Biochemist: The target is a sugar ABC transporter ATPase from Burkholderia.

Target sequence: MKRFLLLLPAALLAACGSAPSSDSASSGSAPMIYVSSARPAYAIASCLDNRLSDTERSQHNGVTDITVGSRSYFVTLTPSANGSVIKVVRGSGSEPAEEAMRFAIARCAI

Starting nanobody, numbered sequentially along the chain: DVQLVESGGGLVQPGGSLRLSCAASGFTFDEAEMGWFRQAPGKEREFIGAISVKYDVIYYAVSEKGRFTISRDNSKNTLYLQMNSLRPEDTAVYYCAAGEKFYLGIYADEYDYWGQGTLVTVSS

Folding the sequences together gives this model.
């Protein structure tokens, strides 16, 4: 059971991580998928690697990022108290089709 | 045609529990996304959670804190929302929704069919 954390960063100089380039426009914050899962991030990521033919995985500050296709989808797996939070944002590529991507997430993460 | 009928709403005390039902008819139940939304006065409809019936998987909004549980009874074509530890801020009209277009839909416009809603009031 995770306690409610009041994270008040007290004047943290947020040089956190590579700030994305300006072409990752701030208005692109509406996720295609944004759900909780009981599965750990490593299991979801491994399942997605097996189901999708073109994935690149990286890990940053405990968060797993997966780029699918030629920048078609960006998956973020964030650890939570009881599993993972799954966020998927559409990119510029067209493969795989959105239905196939949603199916892969459903099979792997839920 | 498609029909979704919610039931089980009413007045409940803080800390109480309530089970909402959604009886569904008129579509291929085993291919549908079915979900629960709620709308508090002056707010947009808020996603609670859903089931992808085809894959028998249940998913919840990230904001959901584990007080609500979705289940279904395929023999009755009925979706349930069990709500526990209710608080005054849970007061809203609760809607059942169904869609055939998007797996893992979290936005209201991804659902094609809607019930009339059932009012849940949490108050002493």
């Amino acid at each position: 059971m995770k306690r409610f954390l009041l994270l008040l960063p007290a004047a943290l100089l947020a040089a956190c991580g590579s700030a994305p380039s300006s072409d990752s426009a701030s208005s692109g914050s509406a996720p295609m998928i944004y759900v909780s899962s009981a599965r750990p991030a490593y299991a979801i990521a491994s399942c997605l690697d097996n189901r999708l033919s073109d994935t690149e995985r990286s890990q940053h500050n405990g968060v797993t990022d997966i780029t699918v296709g030629s920048r078609s989808y960006f998956v973020t797996l964030t650890p939570s108290a009881n599993g993972s939070v799954i966020k998927v944002v559409r990119g510029s590529g067209s493969e795989p089709a959105e239905e196939a991507m949603r199916f892969a997430i459903a099979r792997c993460a839920i | 045609d498609v029909q979704l009928v919610e039931s089980g709403g009413g007045l409940v005390q803080p800390g109480g529990s309530l089970r909402l039902s959604c009886a569904a008819s008129g579509f291929t139940f085993d291919e549908a996304e079915m979900g629960w939304f709620r709308q508090a006065p002056g707010k947009e409809r808020e996603f609670i959670g859903a089931i992808s019936v085809k894959y028998d998987v249940i998913y919840y909004a990230v904001s959901e804190k584990g007080r609500f549980t979705i289940s279904r009874d395929n023999s009755k074509n009925t979706l349930y929302l069990q709500m526990n530890s209710l608080r005054p801020e849970d007061t809203a009209v609760y809607y059942c929704a169904a869609g055939e277009k998007f797996y893992l839909g979290i936005y209201a416009d991804e659902y094609d069919y809607w019930g009339q809603g059932t009012l849940v009031t949490v108050s002493s």

All structures and binding outcomes here are computed, not measured.

What does the edit I58T do in the binder's CDR2?

Structural biologist: Ile58 only grazes target Ile110, and replacing it is predicted to be harmless. The pose shifts, but threonine keeps the same faint contact, so there is probably little to lose here. The starting design remains the baseline.

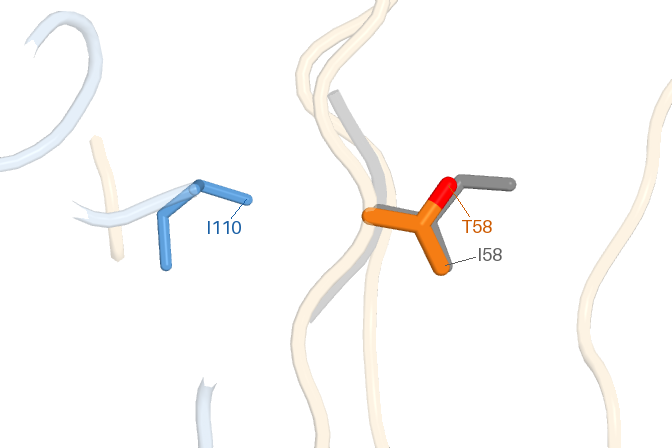
I58T beside target Ile110, with the old side chain gray, the new one orange and the target blue. Dashes in these pictures mark polar contacts in a single prediction; a bond that most other predictions lack is treated as absent in the text.

Biochemist: What about its neighbor, with Y59H?

Structural biologist: Tyr59 rests against target Val35 and Ile110. The modelled interaction gets stronger, and this design becomes the baseline. Histidine keeps only the Val35 contact, binder Tyr60 loses its backbone hydrogen bond with target Ser36, and binder Glu110 approaches the like-charged target Glu98. None of that explains the gain.

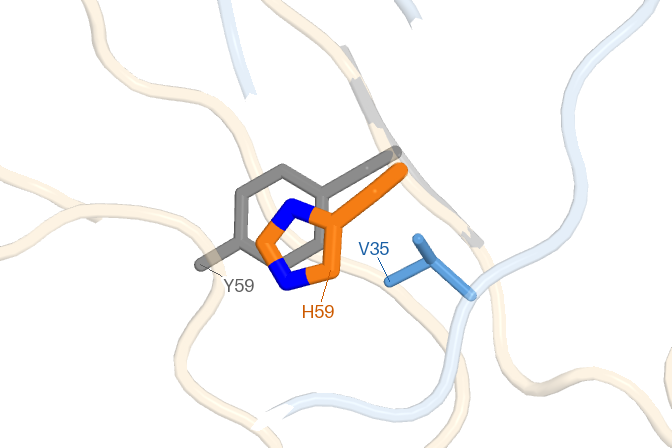
Y59H with target Val35, the old binder overlaid on the new pose.

Biochemist: How does I106V+Y107M fare in CDR3?

Structural biologist: Ile106 lies against target strand residues Ile33 and Tyr34, while Tyr107 touches target Pro31 and hydrogen-bonds to its backbone. The pair is predicted to be very harmful. No reliable pose emerges. Valine is smaller and methionine lacks tyrosine's hydroxyl, so either could contribute.

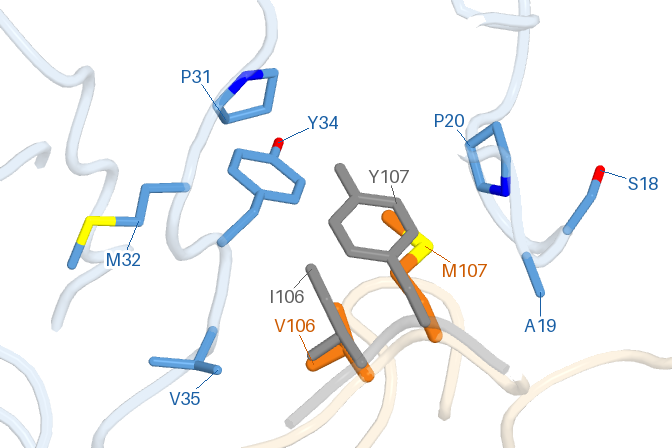
I106V+Y107M with target Ser18, Ala19, Pro20, Pro31, Met32, Tyr34 and Val35.

Biochemist: And V57L+G105M?

Structural biologist: Val57 in CDR2 contacts target Ile110, and Gly105 in CDR3 just brushes target Arg102. Together the edits are predicted to be helpful, and both enter the baseline. In a shifted pose, Leu57 reaches target Ala106 as well as Ile110, while Met105 still only brushes Arg102. Binder Phe102 gains contact with target Glu98, and binder Glu110 no longer sits near that acid. Better packing and less repulsion may both help, but neither edit can take the credit alone.

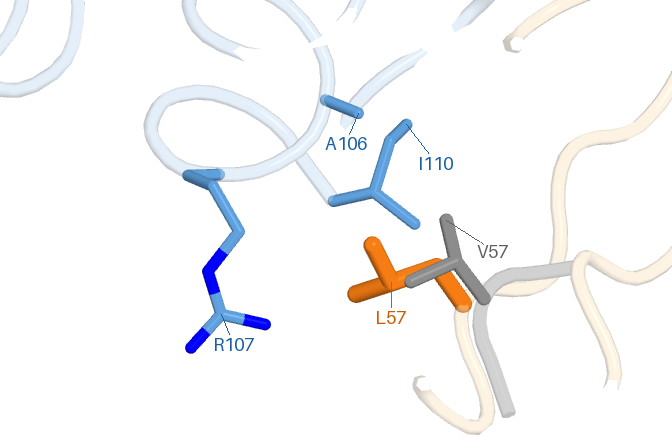
V57L with target Ala106, Arg107 and Ile110.

Biochemist: What happens with S52E+H59Y?

Structural biologist: Ser52 in CDR2 has no lasting target contact, and His59 sits on target Val35. The modelled interaction is about unchanged, so the baseline stays. Glu52 finds no partner either. Tyr59 adds target Ile110, but binder Leu57 loses target Ala106 and binder Tyr103 loses target Glu99, which may even things out.

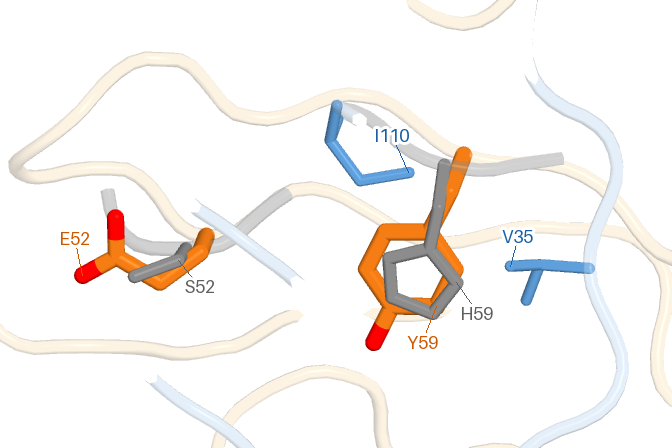
S52E+H59Y with target Val35 and Ile110.

Biochemist: What does Y55L+L104F do?

Structural biologist: Tyr55 in CDR2 leans on target Phe103. Leu104 in CDR3 nestles among target Ile33, Ile105, Ala106 and Ile110, with a backbone hydrogen bond to target Arg102. The modelled interaction gets much weaker. In a different pose, Leu55 meets Ala106 and Ile110 instead of Phe103, and Phe104 trades Ile110 for target Val35 while keeping the hydrogen bond. Lost aromatic packing, extra bulk in a hydrophobic patch, or both could be responsible.

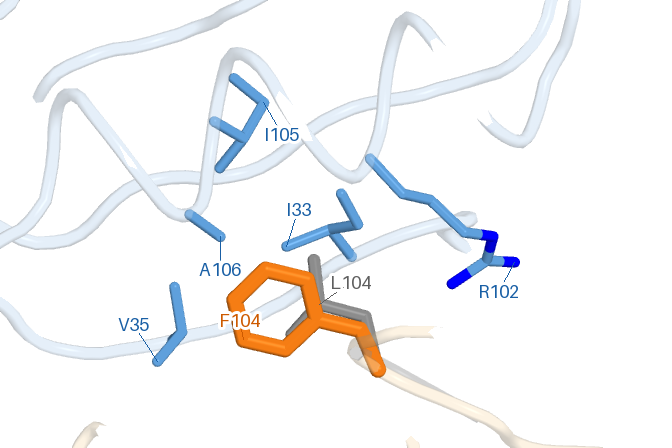
L104F with target Ile33, Val35, Arg102, Ile105 and Ala106, the old binder overlaid on the new pose.

Biochemist: And H59Y by itself?

Structural biologist: His59 touches target Val35, and restoring tyrosine is predicted to be harmless. The pose shifts, Tyr59 regains target Ile110, and binder Tyr60 again bonds to target Ser36. Binder Tyr107 settles against target Pro31, while binder Tyr103 loses target Glu99. Either ring seems to serve in this background, and the baseline keeps histidine.

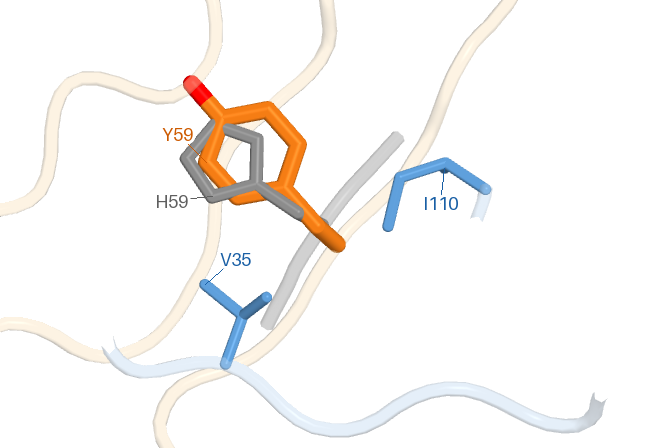
H59Y with target Val35 and Ile110.

Biochemist: What comes of Y107E?

Structural biologist: Tyr107 hydrogen-bonds to the backbone of target Pro31, in a loop. The edit is predicted to be harmful. The binder sits differently, and Glu107 makes no consistent contact. A charged glutamate is shorter and cannot donate a hydrogen bond as tyrosine does, which probably matters here.

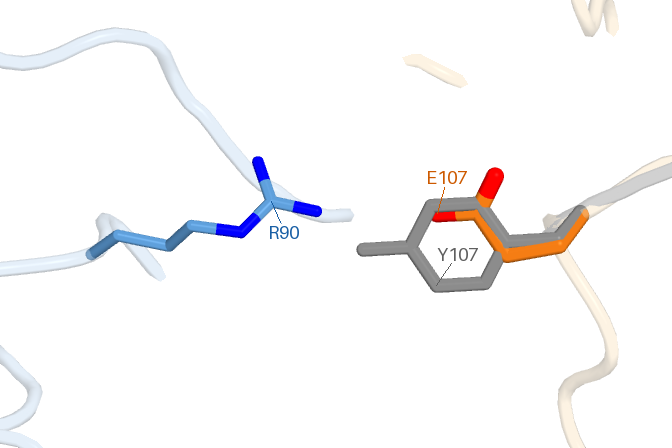
Y107E with target Arg90, the old binder overlaid on the new pose.

Biochemist: How about I106V alone?

Structural biologist: Ile106 presses on target Ile33 and Tyr34. With valine, the modelled interaction gets weaker. The pose shifts and Val106 merely skims target Tyr34 and Val35. Removing a single carbon apparently leaves the side chain too short to fit snugly against the strand.

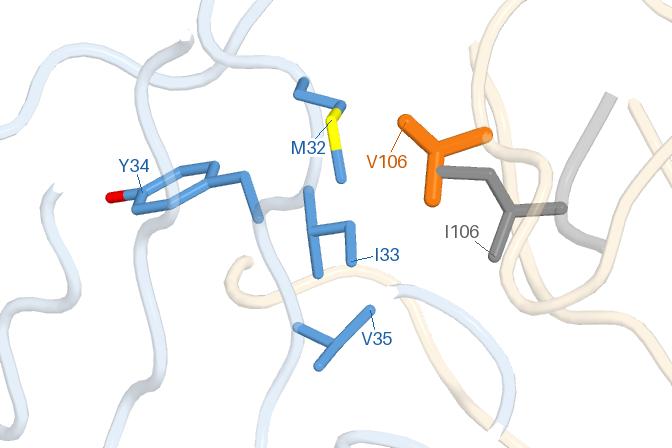
I106V with target Met32, Ile33, Tyr34 and Val35.

Biochemist: And I106L?

Structural biologist: This replaces the same contact with target Ile33 and Tyr34, and it too is predicted to be harmful. Leu106 makes only glancing contacts from target Pro31 through Tyr34. Leucine matches isoleucine in size but branches farther from the backbone, so shape seems to count as well as hydrophobicity.

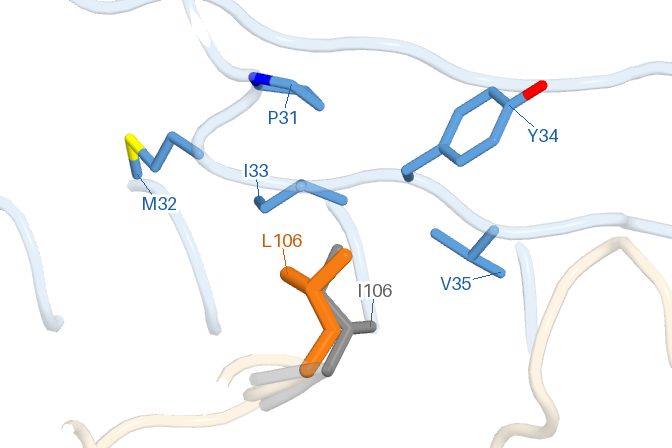
I106L with target Pro31, Met32, Ile33, Tyr34 and Val35.

Biochemist: What about Y55P+I106V?

Structural biologist: Tyr55 contacts target Phe103, and Ile106 contacts target Ile33 and Tyr34. The modelled interaction becomes far weaker. The pose shifts, putting Pro55 on target Ile110 and Val106 on target Arg102. Binder framework residues Tyr60 and Val62 form backbone hydrogen bonds with target Tyr34 and Met32, respectively, but Val62 leaves target Val35 and Val85. The new bonds apparently cannot replace the lost packing.

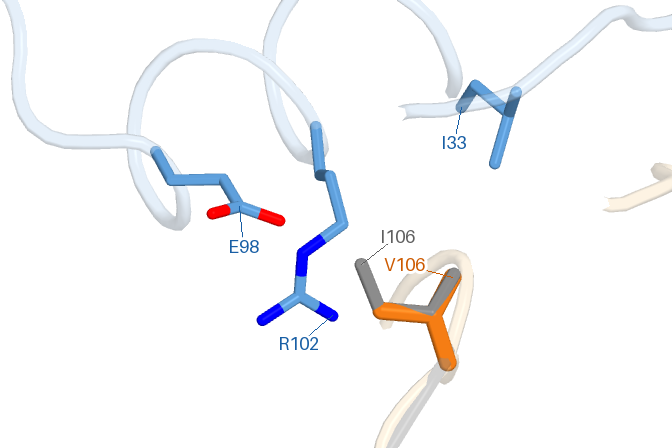
I106V with target Ile33, Glu98 and Arg102, the old binder overlaid on the new pose.

Biochemist: How does the design with Y55I+L57W do?

Structural biologist: Tyr55 lies on target Phe103, and Leu57 on target Ala106 and Ile110. This combination is predicted to be harmful. Ile55 moves to Ile110, Trp57 touches target Ala109 and Ile110, and binder Tyr103 loses target Glu99. As with leucine and proline at 55, the Phe103 contact disappears. That is a plausible cause, though each of those designs carries a second edit.

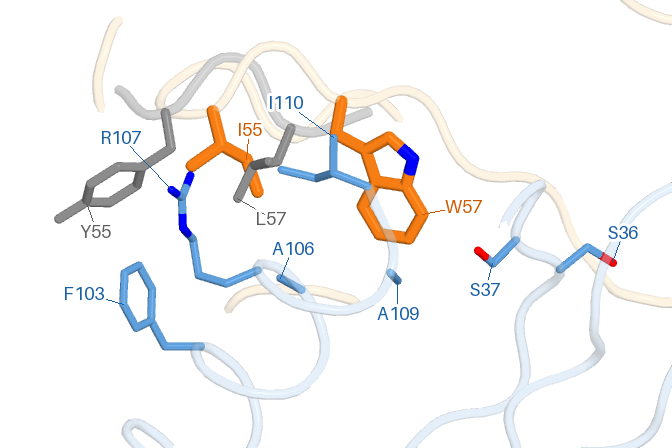
Y55I+L57W with target Ser36, Ser37, Phe103, Ala106, Arg107, Ala109 and Ile110.

Biochemist: And H59Y+Y107E?

Structural biologist: His59 meets target Val35, and Tyr107 bonds to the backbone of target Pro31. Here the modelled interaction gets much weaker. Tyr59 hardly reaches target Val35 and Ile110, and Glu107 only grazes Pro31, although binder Tyr60 recovers its bond to target Ser36. Losing the Pro31 bond likely hurts, but H59Y alone is tolerated, so the two effects may not simply add.

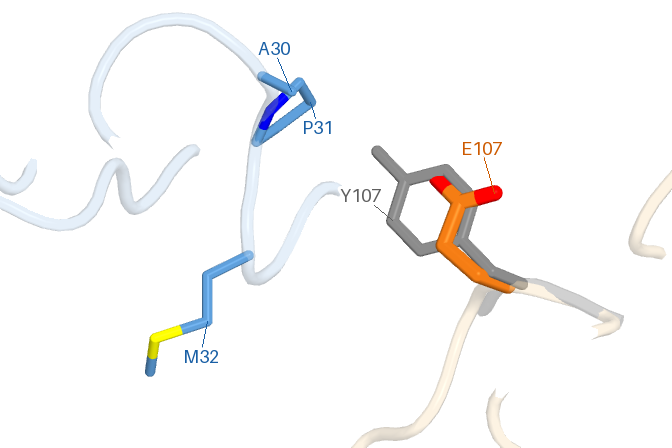
Y107E with target Ala30, Pro31 and Met32.

Biochemist: What does Y103N do in CDR3?

Structural biologist: Tyr103 spreads over target helix residues Glu99, Arg102 and Phe103, and its backbone hydrogen-bonds to Arg102. Asparagine is predicted to be harmful. The backbone bond survives but the packing goes, suggesting that the broad ring makes its own contribution.

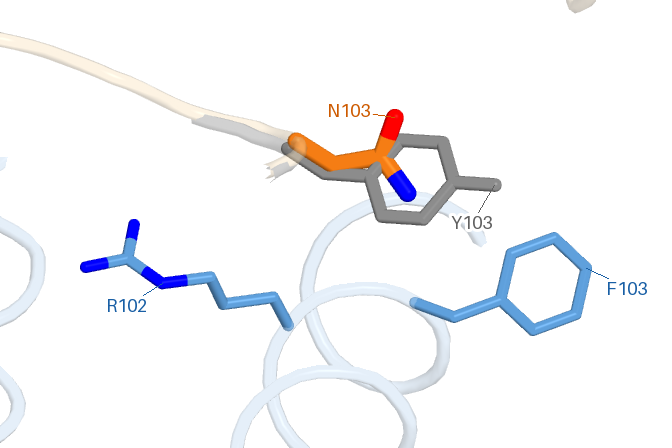
Y103N with target Arg102 and Phe103, the old binder overlaid on the new pose.

Biochemist: How about L57I?

Structural biologist: Leu57 rests on target Ala106 and Ile110. The swap is predicted to be harmless, and leucine stays in the baseline. Isoleucine keeps both contacts, so this spot seems less sensitive to branching than binder position 106.

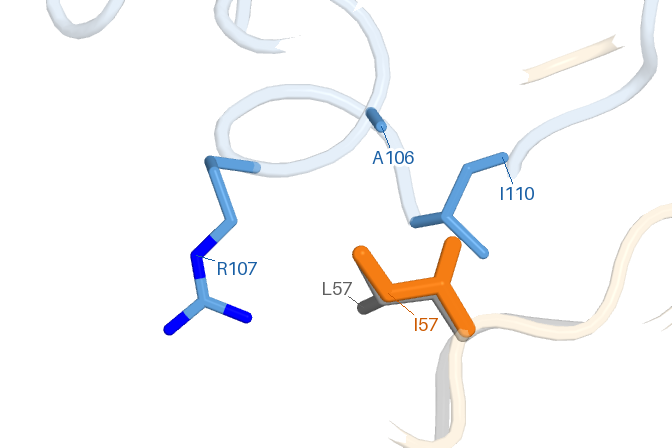
L57I with target Ala106, Arg107 and Ile110.

Biochemist: And H59V?

Structural biologist: His59 sits against target Val35. The modelled interaction weakens. Valine still touches Val35, and binder Tyr60 regains its bond to target Ser36, so the contacts don't account for the loss. Since histidine and tyrosine both do better, a flat ring may fit best.

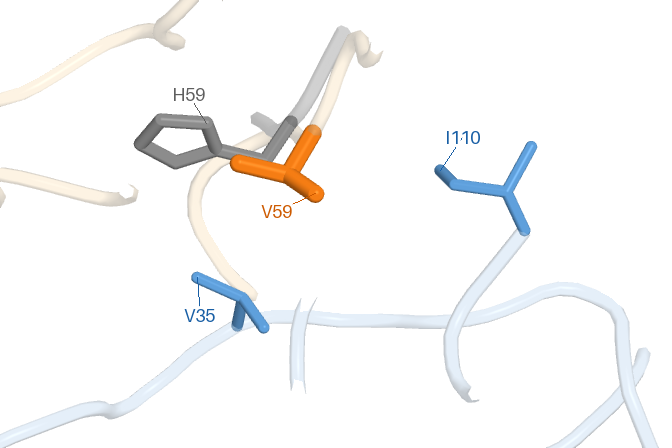
H59V with target Val35 and Ile110.

Biochemist: What happens with I106Y?

Structural biologist: Ile106 fits against target Ile33 and Tyr34, and tyrosine is predicted to be very harmful there. In a shifted pose, Tyr106 only brushes target Met32 and Arg102, and binder Phe102 loses target Glu98. The ring is probably too bulky for isoleucine's place.

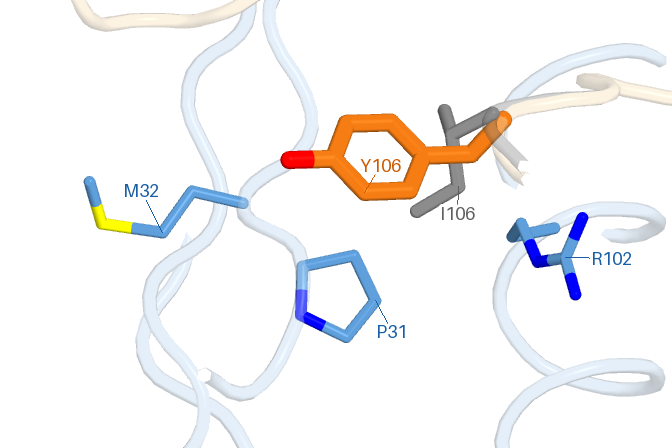
I106Y with target Pro31, Met32 and Arg102, the old binder overlaid on the new pose.

Biochemist: And F102N+I106W?

Structural biologist: Phe102 in CDR3 covers target Glu98, Glu99 and Arg102, while Ile106 meets target Ile33 and Tyr34. The modelled interaction gets far weaker, with no pose dependable enough to read contacts from. Stripping a ring from the helix contact and crowding the strand could both contribute.

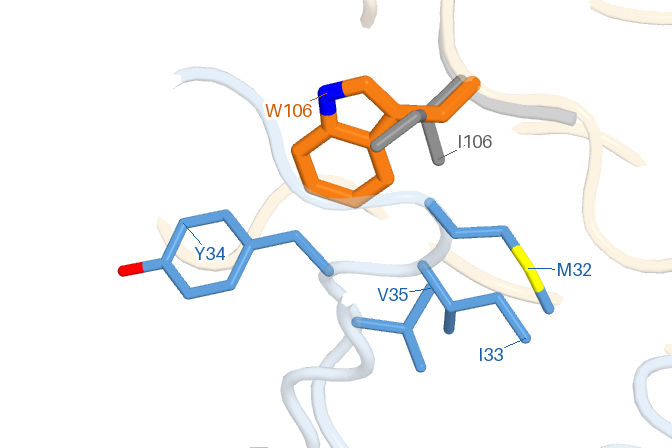
I106W overlaid on the earlier design's pose, with target Met32, Ile33, Tyr34 and Val35.

Biochemist: What about S52E+A108L?

Structural biologist: Neither Ser52 in CDR2 nor Ala108 in CDR3 holds a consistent target contact. The pair is predicted to be helpful and joins the baseline. Glu52 and Leu108 make no lasting contact either, and binder Leu57 loses target Ala106, so the contacts leave the gain unexplained. S52E shows no benefit alongside H59Y, but without A108L alone, the credit stays with the pair.

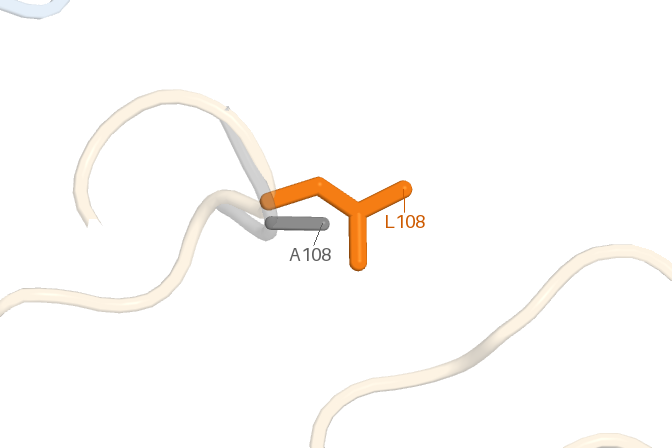
A108L, the old binder overlaid on the new pose, with no target residue near enough to draw.

Biochemist: Which design ranks best overall?

Structural biologist: That one, carrying S52E+V57L+Y59H+G105M+A108L. Its predicted interaction is far stronger than the starting design's, and its interface is modelled with confidence.

Its sequence: DVQLVESGGGLVQPGGSLRLSCAASGFTFDEAEMGWFRQAPGKEREFIGAIEVKYDLIHYAVSEKGRFTISRDNSKNTLYLQMNSLRPEDTAVYYCAAGEKFYLMIYLDEYDYWGQGTLVTVSS

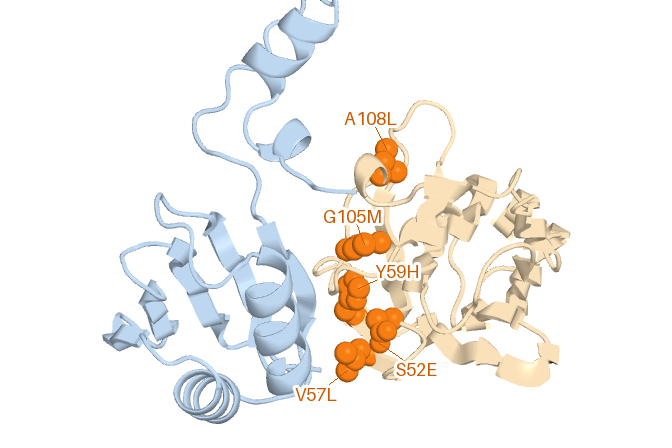
The whole final complex, target pale blue and binder pale orange, with side chains that differ from the start as orange spheres.

Biochemist: So what does this target want from a binder?

Structural biologist: The predictions favor a CDR3 that spans the target's strand around Ile33 and its helix around Arg102. Binder Phe102 and Tyr103 lay aromatic rings on the helix, and binder Leu104 occupies the hydrophobic patch between helix and strand. Target Arg102 receives backbone hydrogen bonds from binder Tyr103 and Leu104, plus a salt bridge from binder Glu110, which also pairs with target Arg3. On the strand side, the models prefer isoleucine at binder 106, against target Tyr34, and tyrosine at 107, bonding to the backbone of target Pro31. Single edits support the choices at binder 103, 106 and 107, while the evidence at 55, 102 and 104 comes from pairs.

In CDR2, the predictions favor Tyr55 against target Phe103, leucine or isoleucine at 57 against target Ile110, and histidine or tyrosine at 59 against target Val35. The binder's framework adds Val62 against target Tyr34, Val35 and Val85.

They argue against shrinking, rebranching or enlarging binder Ile106, putting glutamate at 107, or giving up the rings at 59 and 103, and probably those at 55 and 102. Extra backbone hydrogen bonds do not rescue the modelled interaction in designs that lose this side-chain fit.